User: The target is a DUF1292 domain-containing protein from Coprobacillaceae: MKDTFVLDVDGEEVTCEVILGFTDDATGKEYIIYTDNSSDEDDQLNIYASQVDPKDADNILPIETEEEYAFVQEVLDSMMSEEE

The starting design is a 94-residue minibinder: SNKVKLLEREEKDGRIFLRVQAEDGSRFLLEISKISKNHIKTAVYLDINGVLKPLGEILYLNGRWYDVMFGPRDEKYKKIFSELRHFVKEFLAQ

Folding the sequences together gives this model.
Amino acid sequence: MKDTFVLDVDGEEVTCEVILGFTDDATGKEYIIYTDNSSDEDDQLNIYASQVDPKDADNILPIETEEEYAFVQEVLDSMMSEEE
Amino acid sequence: SNKVKLLEREEKDGRIFLRVQAEDGSRFLLEISKISKNHIKTAVYLDINGVLKPLGEILYLNGRWYDVMFGPRDEKYKKIFSELRHFVKEFLAQ
């Protein structure tokens, strides 16, 4: 299982950690929730959600539709409920 | 903070909807769900003339805040989420 990956941000490599990978069985699309462990003065954890590029598993794509947002939100809510 | 201003508040089906405006005039819809005292979810939408574009969520879970931003990393969205998080924290503290 790959727990980390690297993004190229403005010519700099940023190491990211995968929090959760999952597939929407209805569409076959694959998503990840990940963090770069960044924060501001509030020490919040910055988390990102993206689609895994079906043409290149090392590439991620933005989430674009309301259906995708709702699905990812539902998975996120389920994951966070287990931590209660 | 005074950087984000409340324009309208509505409660429906146990959820709180806030329409807010940032200093630059951008408008957002915040949908707050108080699932428990330790689990508060705020869905964040950019409001462009009544058309809502989802941007992510601001979560409070077990004493910690999380900014969940959809799409690629973007310093603009990080700044927006920081401002909205501060507003939500102040709103919930009232």

Where do they meet?

Reply: The binder's sixth strand pairs with the target strand running from Leu45 to Ala49. The binder's sheet also covers a target helix bearing Leu76, Asp77 and Met80, while the binder's helix faces an acidic target loop, Asp40 to Asp43. All structures and outcomes here are computed predictions, and real binding may differ. Each mutant is compared with the parent, the best design up to that point.

User: Binder Leu59, on the fifth strand, rests against target Leu76 and Met80. Is isoleucine in place of Leu59 predicted to strengthen or weaken binding?

Reply: It is predicted to strengthen it, and this mutant becomes the parent. Isoleucine touches the same residues, and binder Ser36 gains a hydrogen bond to target Glu84. Branching near the backbone suits a strand, which may steady this hydrophobic contact.

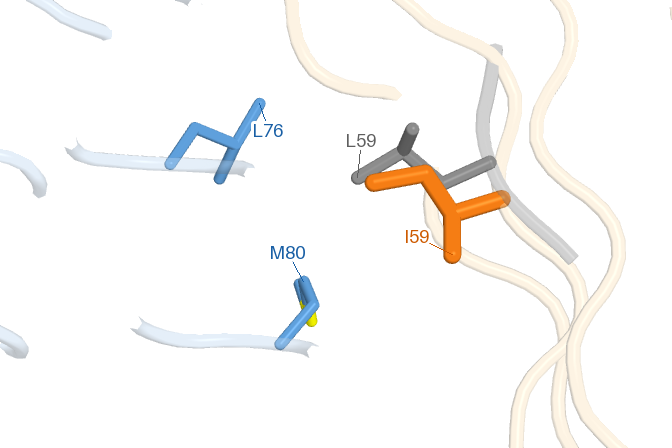
Isoleucine (orange) in place of Leu59 (gray), with target Leu76 and Met80 (blue). Only one of the repeated predictions is pictured each time, with dashes for its possible hydrogen bonds; the discussion ignores those that don't recur across predictions.

User: Lys89, on the binder's helix, forms a salt bridge with target Asp42. Tell me plainly whether glutamine in place of Lys89 helps or harms.

Reply: It harms predicted binding badly. Glutamine finds no lasting partner, and binder Trp65 loses its backbone bond to target Leu45. A positive charge probably helps hold the acidic loop and the adjoining strand in position.

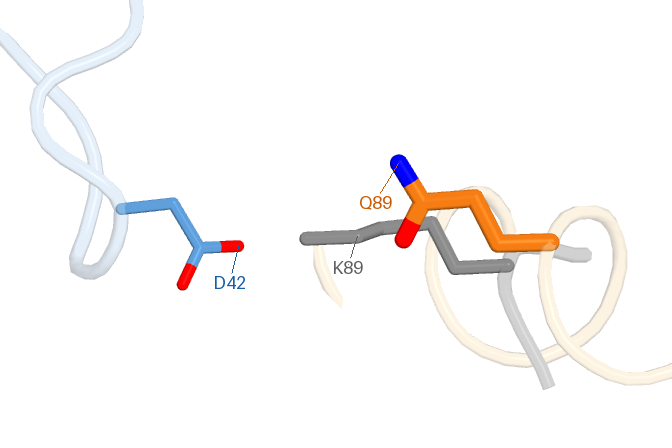
Glutamine in place of Lys89, with target Asp42.

User: Binder Glu57, on the fifth strand, touches target Leu76 and lies near the like charge of Asp77. If built, would a mutant with glycine in place of Glu57 beat the parent?

Reply: Probably not; they are predicted to be even, so the parent stays. Glycine makes no steady target contact. Relief from charge repulsion may offset the lost packing.

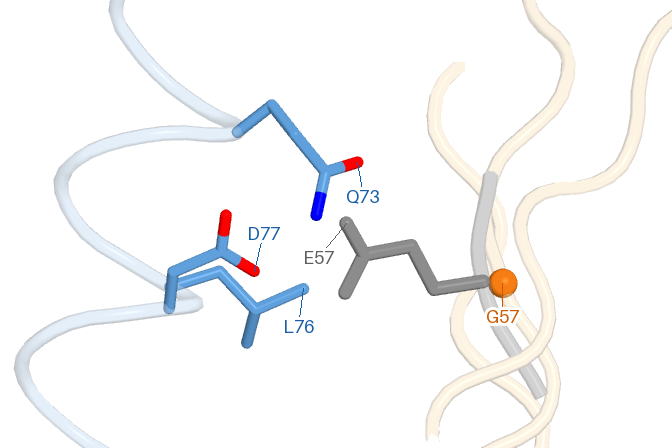
Glycine in place of Glu57, with target Gln73, Leu76 and Asp77.

User: Binder Met69, on the sixth strand, lies against target Asn46 and Tyr48, with backbone bonds to Ile47 and Ala49. Is glutamate in place of Met69 an upgrade?

Reply: No, it is predicted to be a sideways move, and the parent stands. Glutamate gives up target Asn46 but keeps Tyr48 and the backbone bonds, which seem to matter more here than the side chain.

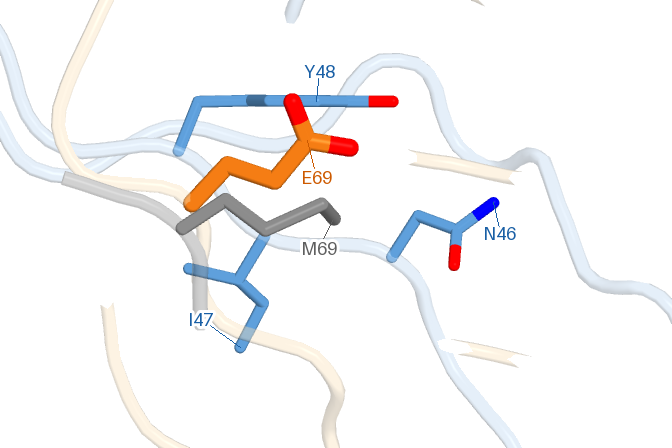
Glutamate in place of Met69, with target Asn46, Ile47 and Tyr48.

User: Arg85, on the binder's helix, forms salt bridges with target Asp40 and Asp42 and a hydrogen bond with Gln44. Does threonine in place of Arg85 improve or worsen binding?

Reply: It worsens predicted binding sharply. Threonine merely touches target Gln44, and binder Lys89 also loses its salt bridge. A short, neutral side chain presumably cannot secure the acidic loop.

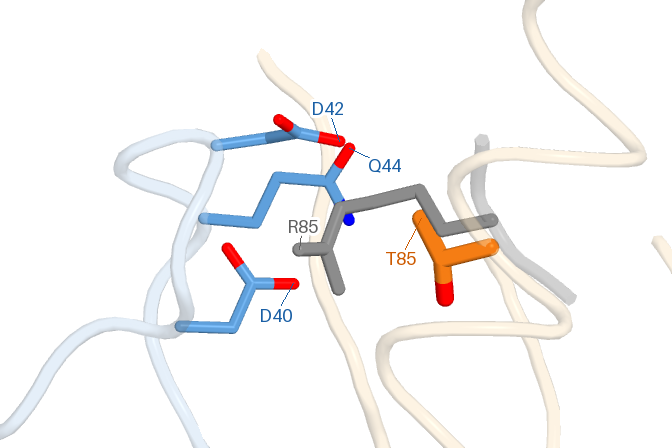
Threonine in place of Arg85, with target Asp40, Asp42 and Gln44.

User: Take aspartate in place of Glu57, which touches target Leu76, together with glutamate in place of Met69, which touches target Asn46 and Tyr48. Does the pair tend to improve or spoil binding?

Reply: It improves predicted binding, and both mutations join the parent. Binder Asp57 hydrogen-bonds to target Gln73, though it remains near Asp77, and binder Glu69 keeps the strand pairing. Since Glu69 alone is neutral, the shorter acid at 57 probably supplies the gain, by itself or in concert with it.

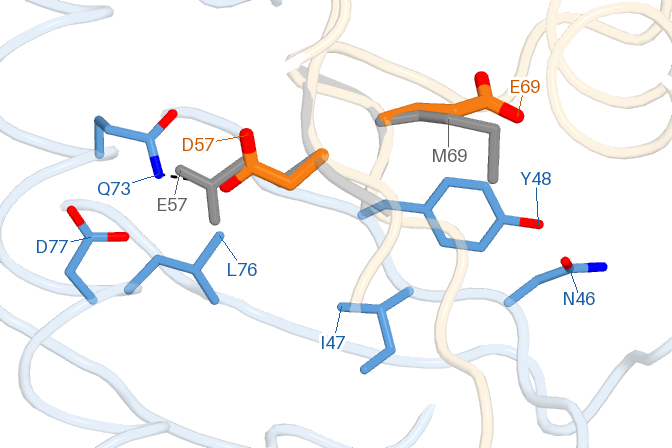
Aspartate in place of Glu57 and glutamate in place of Met69, with target Asn46, Ile47, Tyr48, Gln73, Leu76 and Asp77.

User: Binder Asn62, in a loop, bonds to the backbone of target Glu83, and binder Tyr66, on the sixth strand, covers target Leu45 and Ile47. Would histidine in place of Asn62 plus methionine in place of Tyr66 strengthen or weaken binding?

Reply: They are predicted to weaken it greatly. The mutant cannot be placed reliably on the target, so its contacts are unknown. Losing the loop's hydrogen bond, the aromatic ring or both could be responsible.

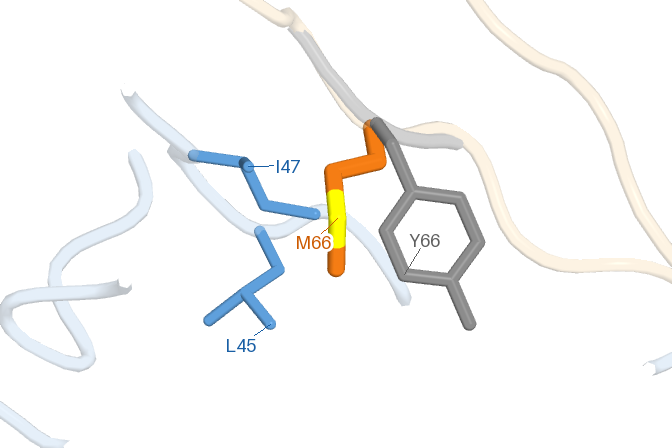
Methionine in place of Tyr66, with the mutant laid onto the parent's pose beside target Leu45 and Ile47.

User: Asn38, in a binder loop, only grazes target Glu84. Does aspartate in place of Asn38 help or harm?

Reply: It does considerable harm in the prediction. Aspartate has no stable contact, and binder Ser36 loses its bond to target Glu84. The likely cause is repulsion from the target's acidic tail.

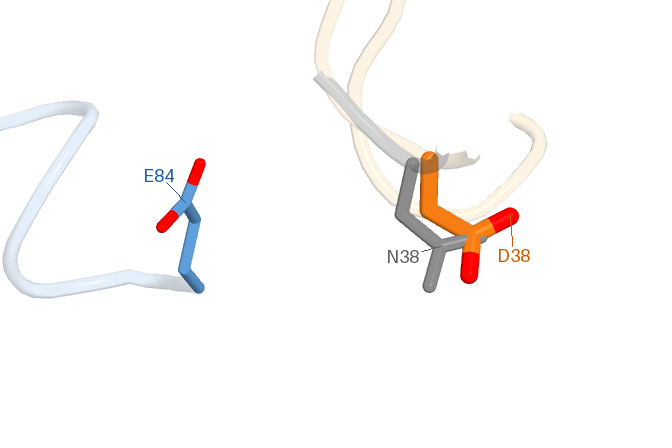
Aspartate in place of Asn38, with target Glu84.

User: Binder Lys41, on the fourth strand, forms a salt bridge with target Asp77, and binder Gly63, in a loop, brushes target Asp43. Would serine in place of Lys41 with methionine in place of Gly63 beat the parent?

Reply: Probably not; it is expected to fall far short. Serine hydrogen-bonds to target Asp77, while methionine has no settled contact. The lost charge pair is a plausible cause, but this mutant cannot separate the two mutations.

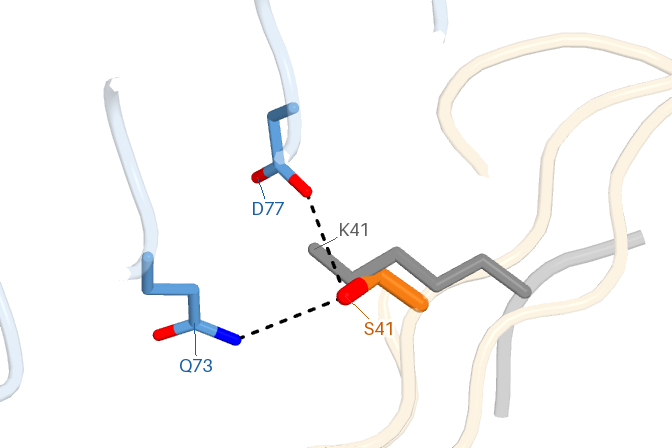
Serine in place of Lys41, with target Gln73 and Asp77.

User: The parent's Glu69 pairs with target Ile47 and Ala49 and leans on Tyr48. Is valine in place of Glu69 an upgrade?

Reply: No, predicted binding is level, so glutamate stays. Valine makes the same contacts. With methionine, glutamate and valine all tolerated, this position appears to work mainly through its backbone.

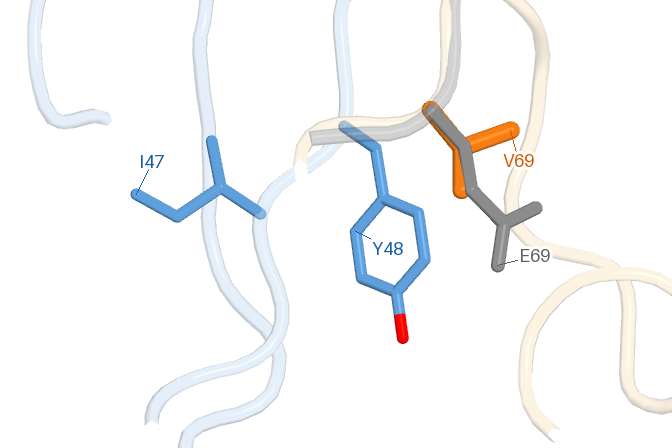
Valine in place of Glu69, with target Ile47 and Tyr48.

User: Binder Ser36, on the third strand, bonds to target Glu84, and binder Pro54, on the fifth, sits against target Tyr69. Do tyrosine in place of Ser36 and methionine in place of Pro54 together improve or worsen binding?

Reply: They make modelled binding much worse. The new tyrosine touches target Glu84 without the hydrogen bond, and methionine only skims target Tyr69 and Gln73. Either larger side chain may fit poorly; neither can be singled out.

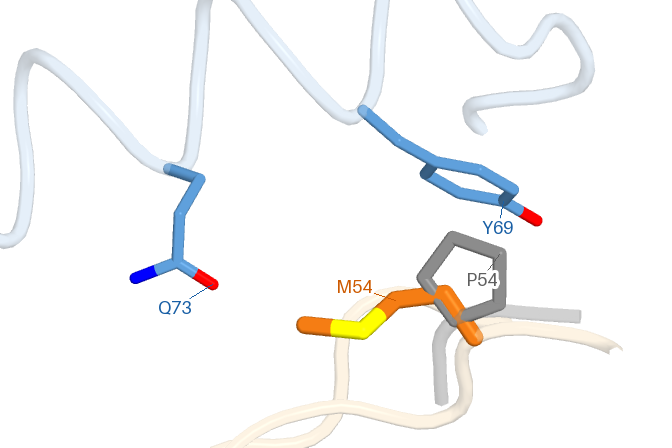
Methionine in place of Pro54, with target Tyr69 and Gln73.

User: Binder Arg73, in the loop after the sixth strand, forms a salt bridge with target Asp36 and touches Tyr48. Does proline in place of Arg73 tend to improve or spoil binding?

Reply: It is predicted to improve it, and proline is carried forward. The salt bridge goes, but the ring nestles against target Leu7, Tyr34 and Tyr48. This nonpolar patch seems to suit a compact ring, which may also stiffen the loop.

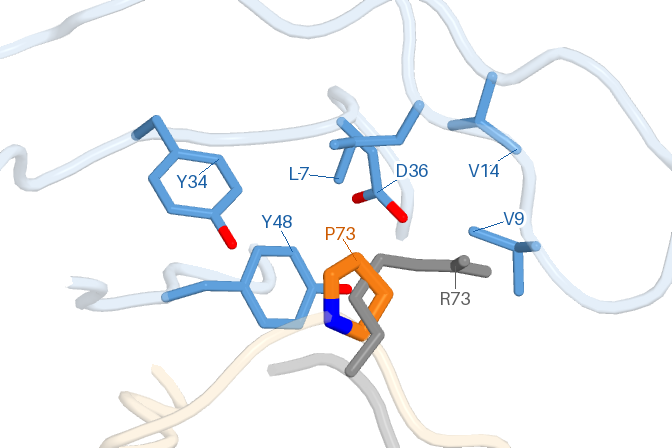
Proline in place of Arg73, with target Leu7, Val9, Val14, Tyr34, Asp36 and Tyr48.

User: Binder Gly71 ends the sixth strand with a backbone bond to target Ala49. Would proline in place of Gly71 strengthen or weaken binding?

Reply: It is predicted to weaken it severely. The bond disappears, and proline hardly reaches target Tyr48. Proline has no amide hydrogen and restricts the backbone, so it probably disrupts the strand pairing.

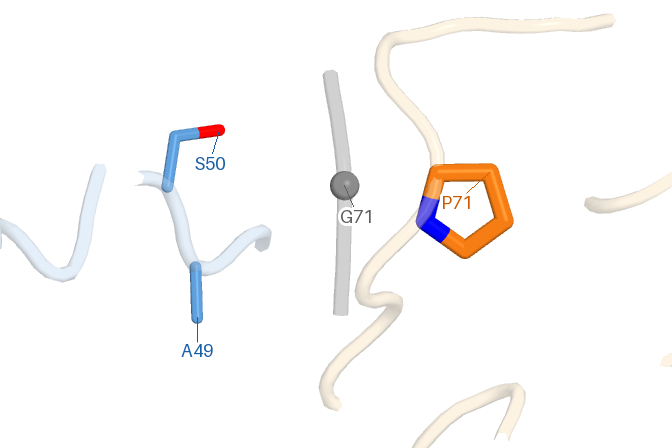
Proline in place of Gly71, with target Ala49 and Ser50.

User: The parent's Lys41 still pairs with target Asp77. Plainly, does asparagine in place of Lys41 help or harm?

Reply: It harms predicted binding greatly. Asparagine makes only glancing contact with target Gln73 and Asp77, and binder His39 lets go of target Glu84. As a lone mutation, it suggests that lysine's reach and charge matter, consistent with the serine-bearing mutant.

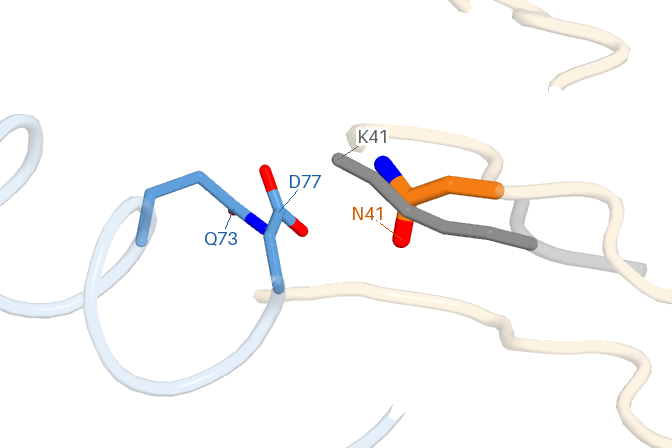
Asparagine in place of Lys41, with target Gln73 and Asp77.

User: Ser82, on the binder's helix, hydrogen-bonds to target Asp40. Would a mutant with arginine in place of Ser82 beat the parent?

Reply: Probably not; the prediction has them even, and serine stays. Arginine forms a salt bridge with target Asp40, but binder Arg85 already pairs with that acid, so another positive charge may add little.

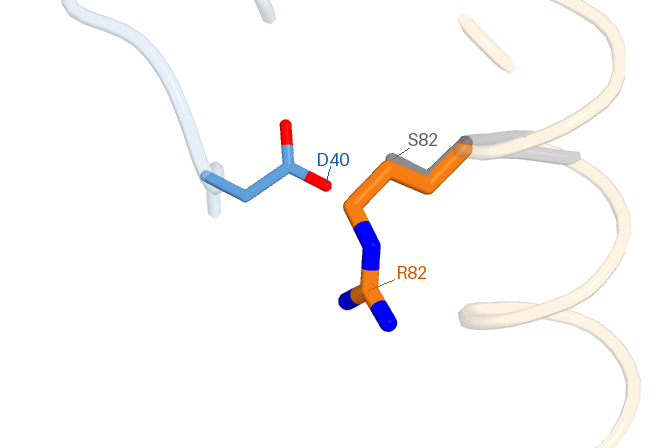
Arginine in place of Ser82, with target Asp40.

User: Binder Ile59 contacts target Leu76 and Met80. Is valine in place of Ile59 an upgrade?

Reply: No, it is a large predicted downgrade. Valine keeps target Met80 but no longer reaches Leu76. It branches like isoleucine yet is a carbon smaller, so branching apparently helps only with enough bulk to span both residues.

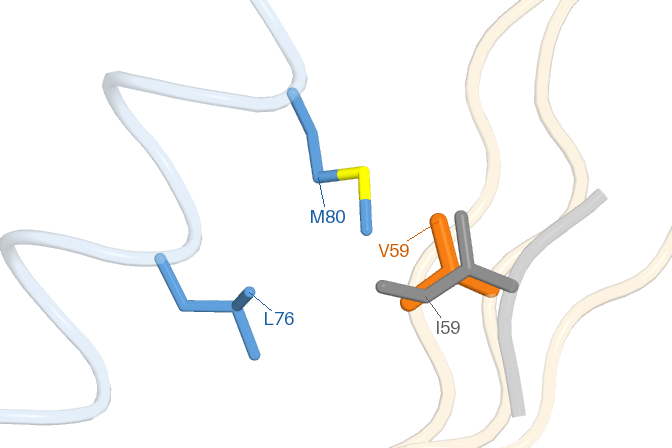
Valine in place of Ile59, with target Leu76 and Met80.

User: Binder Asp67, midway along the sixth strand, hydrogen-bonds to target Gln44 and pairs with the backbone of Leu45 and Ile47. Does valine in place of Asp67 improve or worsen binding?

Reply: It worsens computed binding markedly. Of those bonds, only the one to target Ile47 survives, and binder Trp65 loses its backbone bond to target Asp43. Aspartate's polar side chain may keep this end of the pairing aligned.

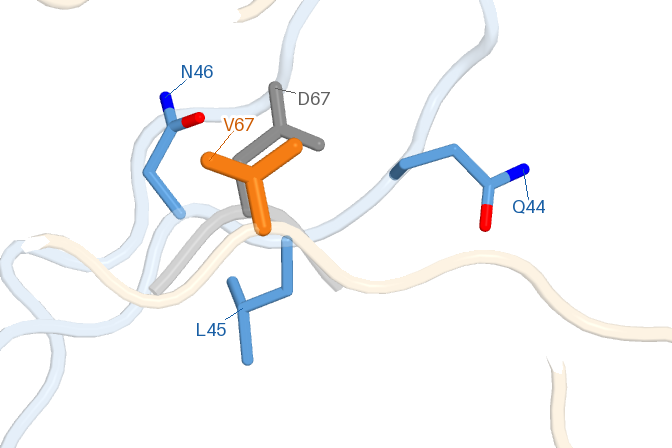
Valine in place of Asp67, with target Gln44, Leu45 and Asn46.

User: Binder Gly63 scarcely meets target Asp43. Does asparagine in place of Gly63 tend to improve or spoil binding?

Reply: It seems to do neither in the prediction, so glycine remains. Asparagine is just as peripheral, which probably explains the indifference.

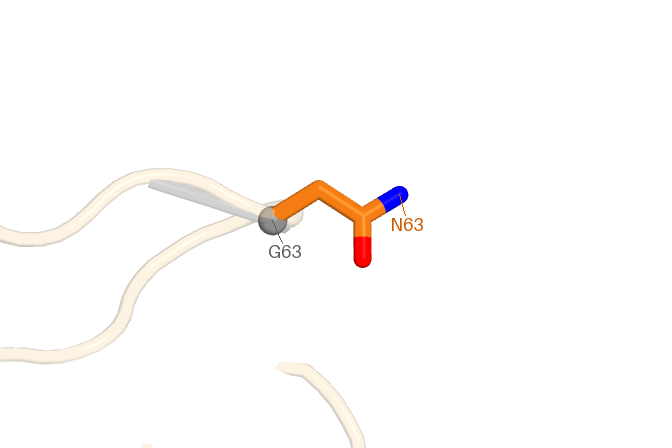
Asparagine in place of Gly63, with no target residue near enough to be drawn.

User: Is alanine in place of Ser82, whose hydroxyl bonds to target Asp40, predicted to strengthen or weaken binding?

Reply: Neither; predicted binding stays about the same, and the parent is kept. Alanine makes only faint contact with target Asp40. Together with the arginine result, this suggests the bond is dispensable.

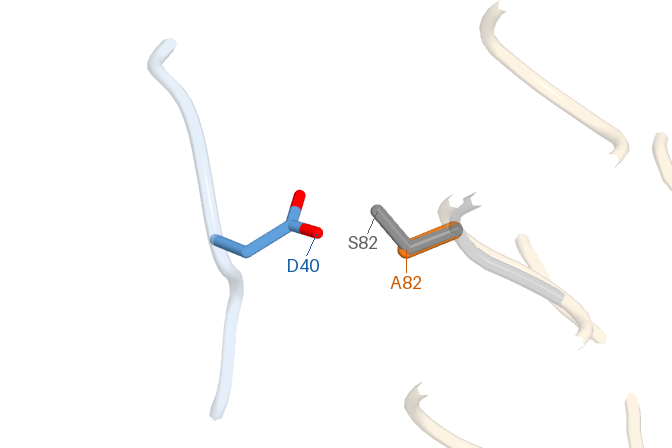
Alanine in place of Ser82, with target Asp40.

User: Which design is best overall?

Reply: The one carrying Asp57, Ile59, Glu69 and Pro73, which has a confidently modelled interface and is predicted to bind far better than the start: SNKVKLLEREEKDGRIFLRVQAEDGSRFLLEISKISKNHIKTAVYLDINGVLKPLGDIIYLNGRWYDVEFGPPDEKYKKIFSELRHFVKEFLAQ

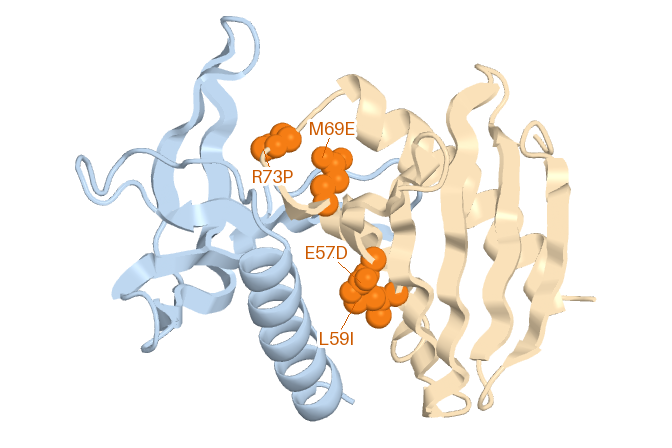
The final complex, with the target pale blue, the binder pale orange and side chains that differ from the start as orange spheres.

User: What does this target want from a binder?

Reply: The predictions favor unbroken backbone pairing between binder residues 65 to 71 and target Asp43 to Ala49, with polar aspartate at 67 and glycine at 71. They favor a hydrophobic side chain at binder position 59 that spans target Leu76 and Met80, isoleucine being the best tried, and proline at 73 against target Leu7, Tyr34 and Tyr48.

Around that core, they favor long, positive side chains: binder Lys41 against target Asp77, and binder Arg85 and Lys89 against the acidic loop, where their final partners are target Asp40 and Glu41. Binder Asp57, bonding to target Gln73, is favored at least alongside Glu69. Binder positions 63, 69 and 82 tolerate the single mutations tried.

The predictions argue against removing those positive charges, adding an acid at binder position 38, shrinking 59, or placing valine at 67 or proline at 71. The paired mutations at 62 and 66, and at 36 and 54, are also disfavored, though which member of each pair matters is unresolved.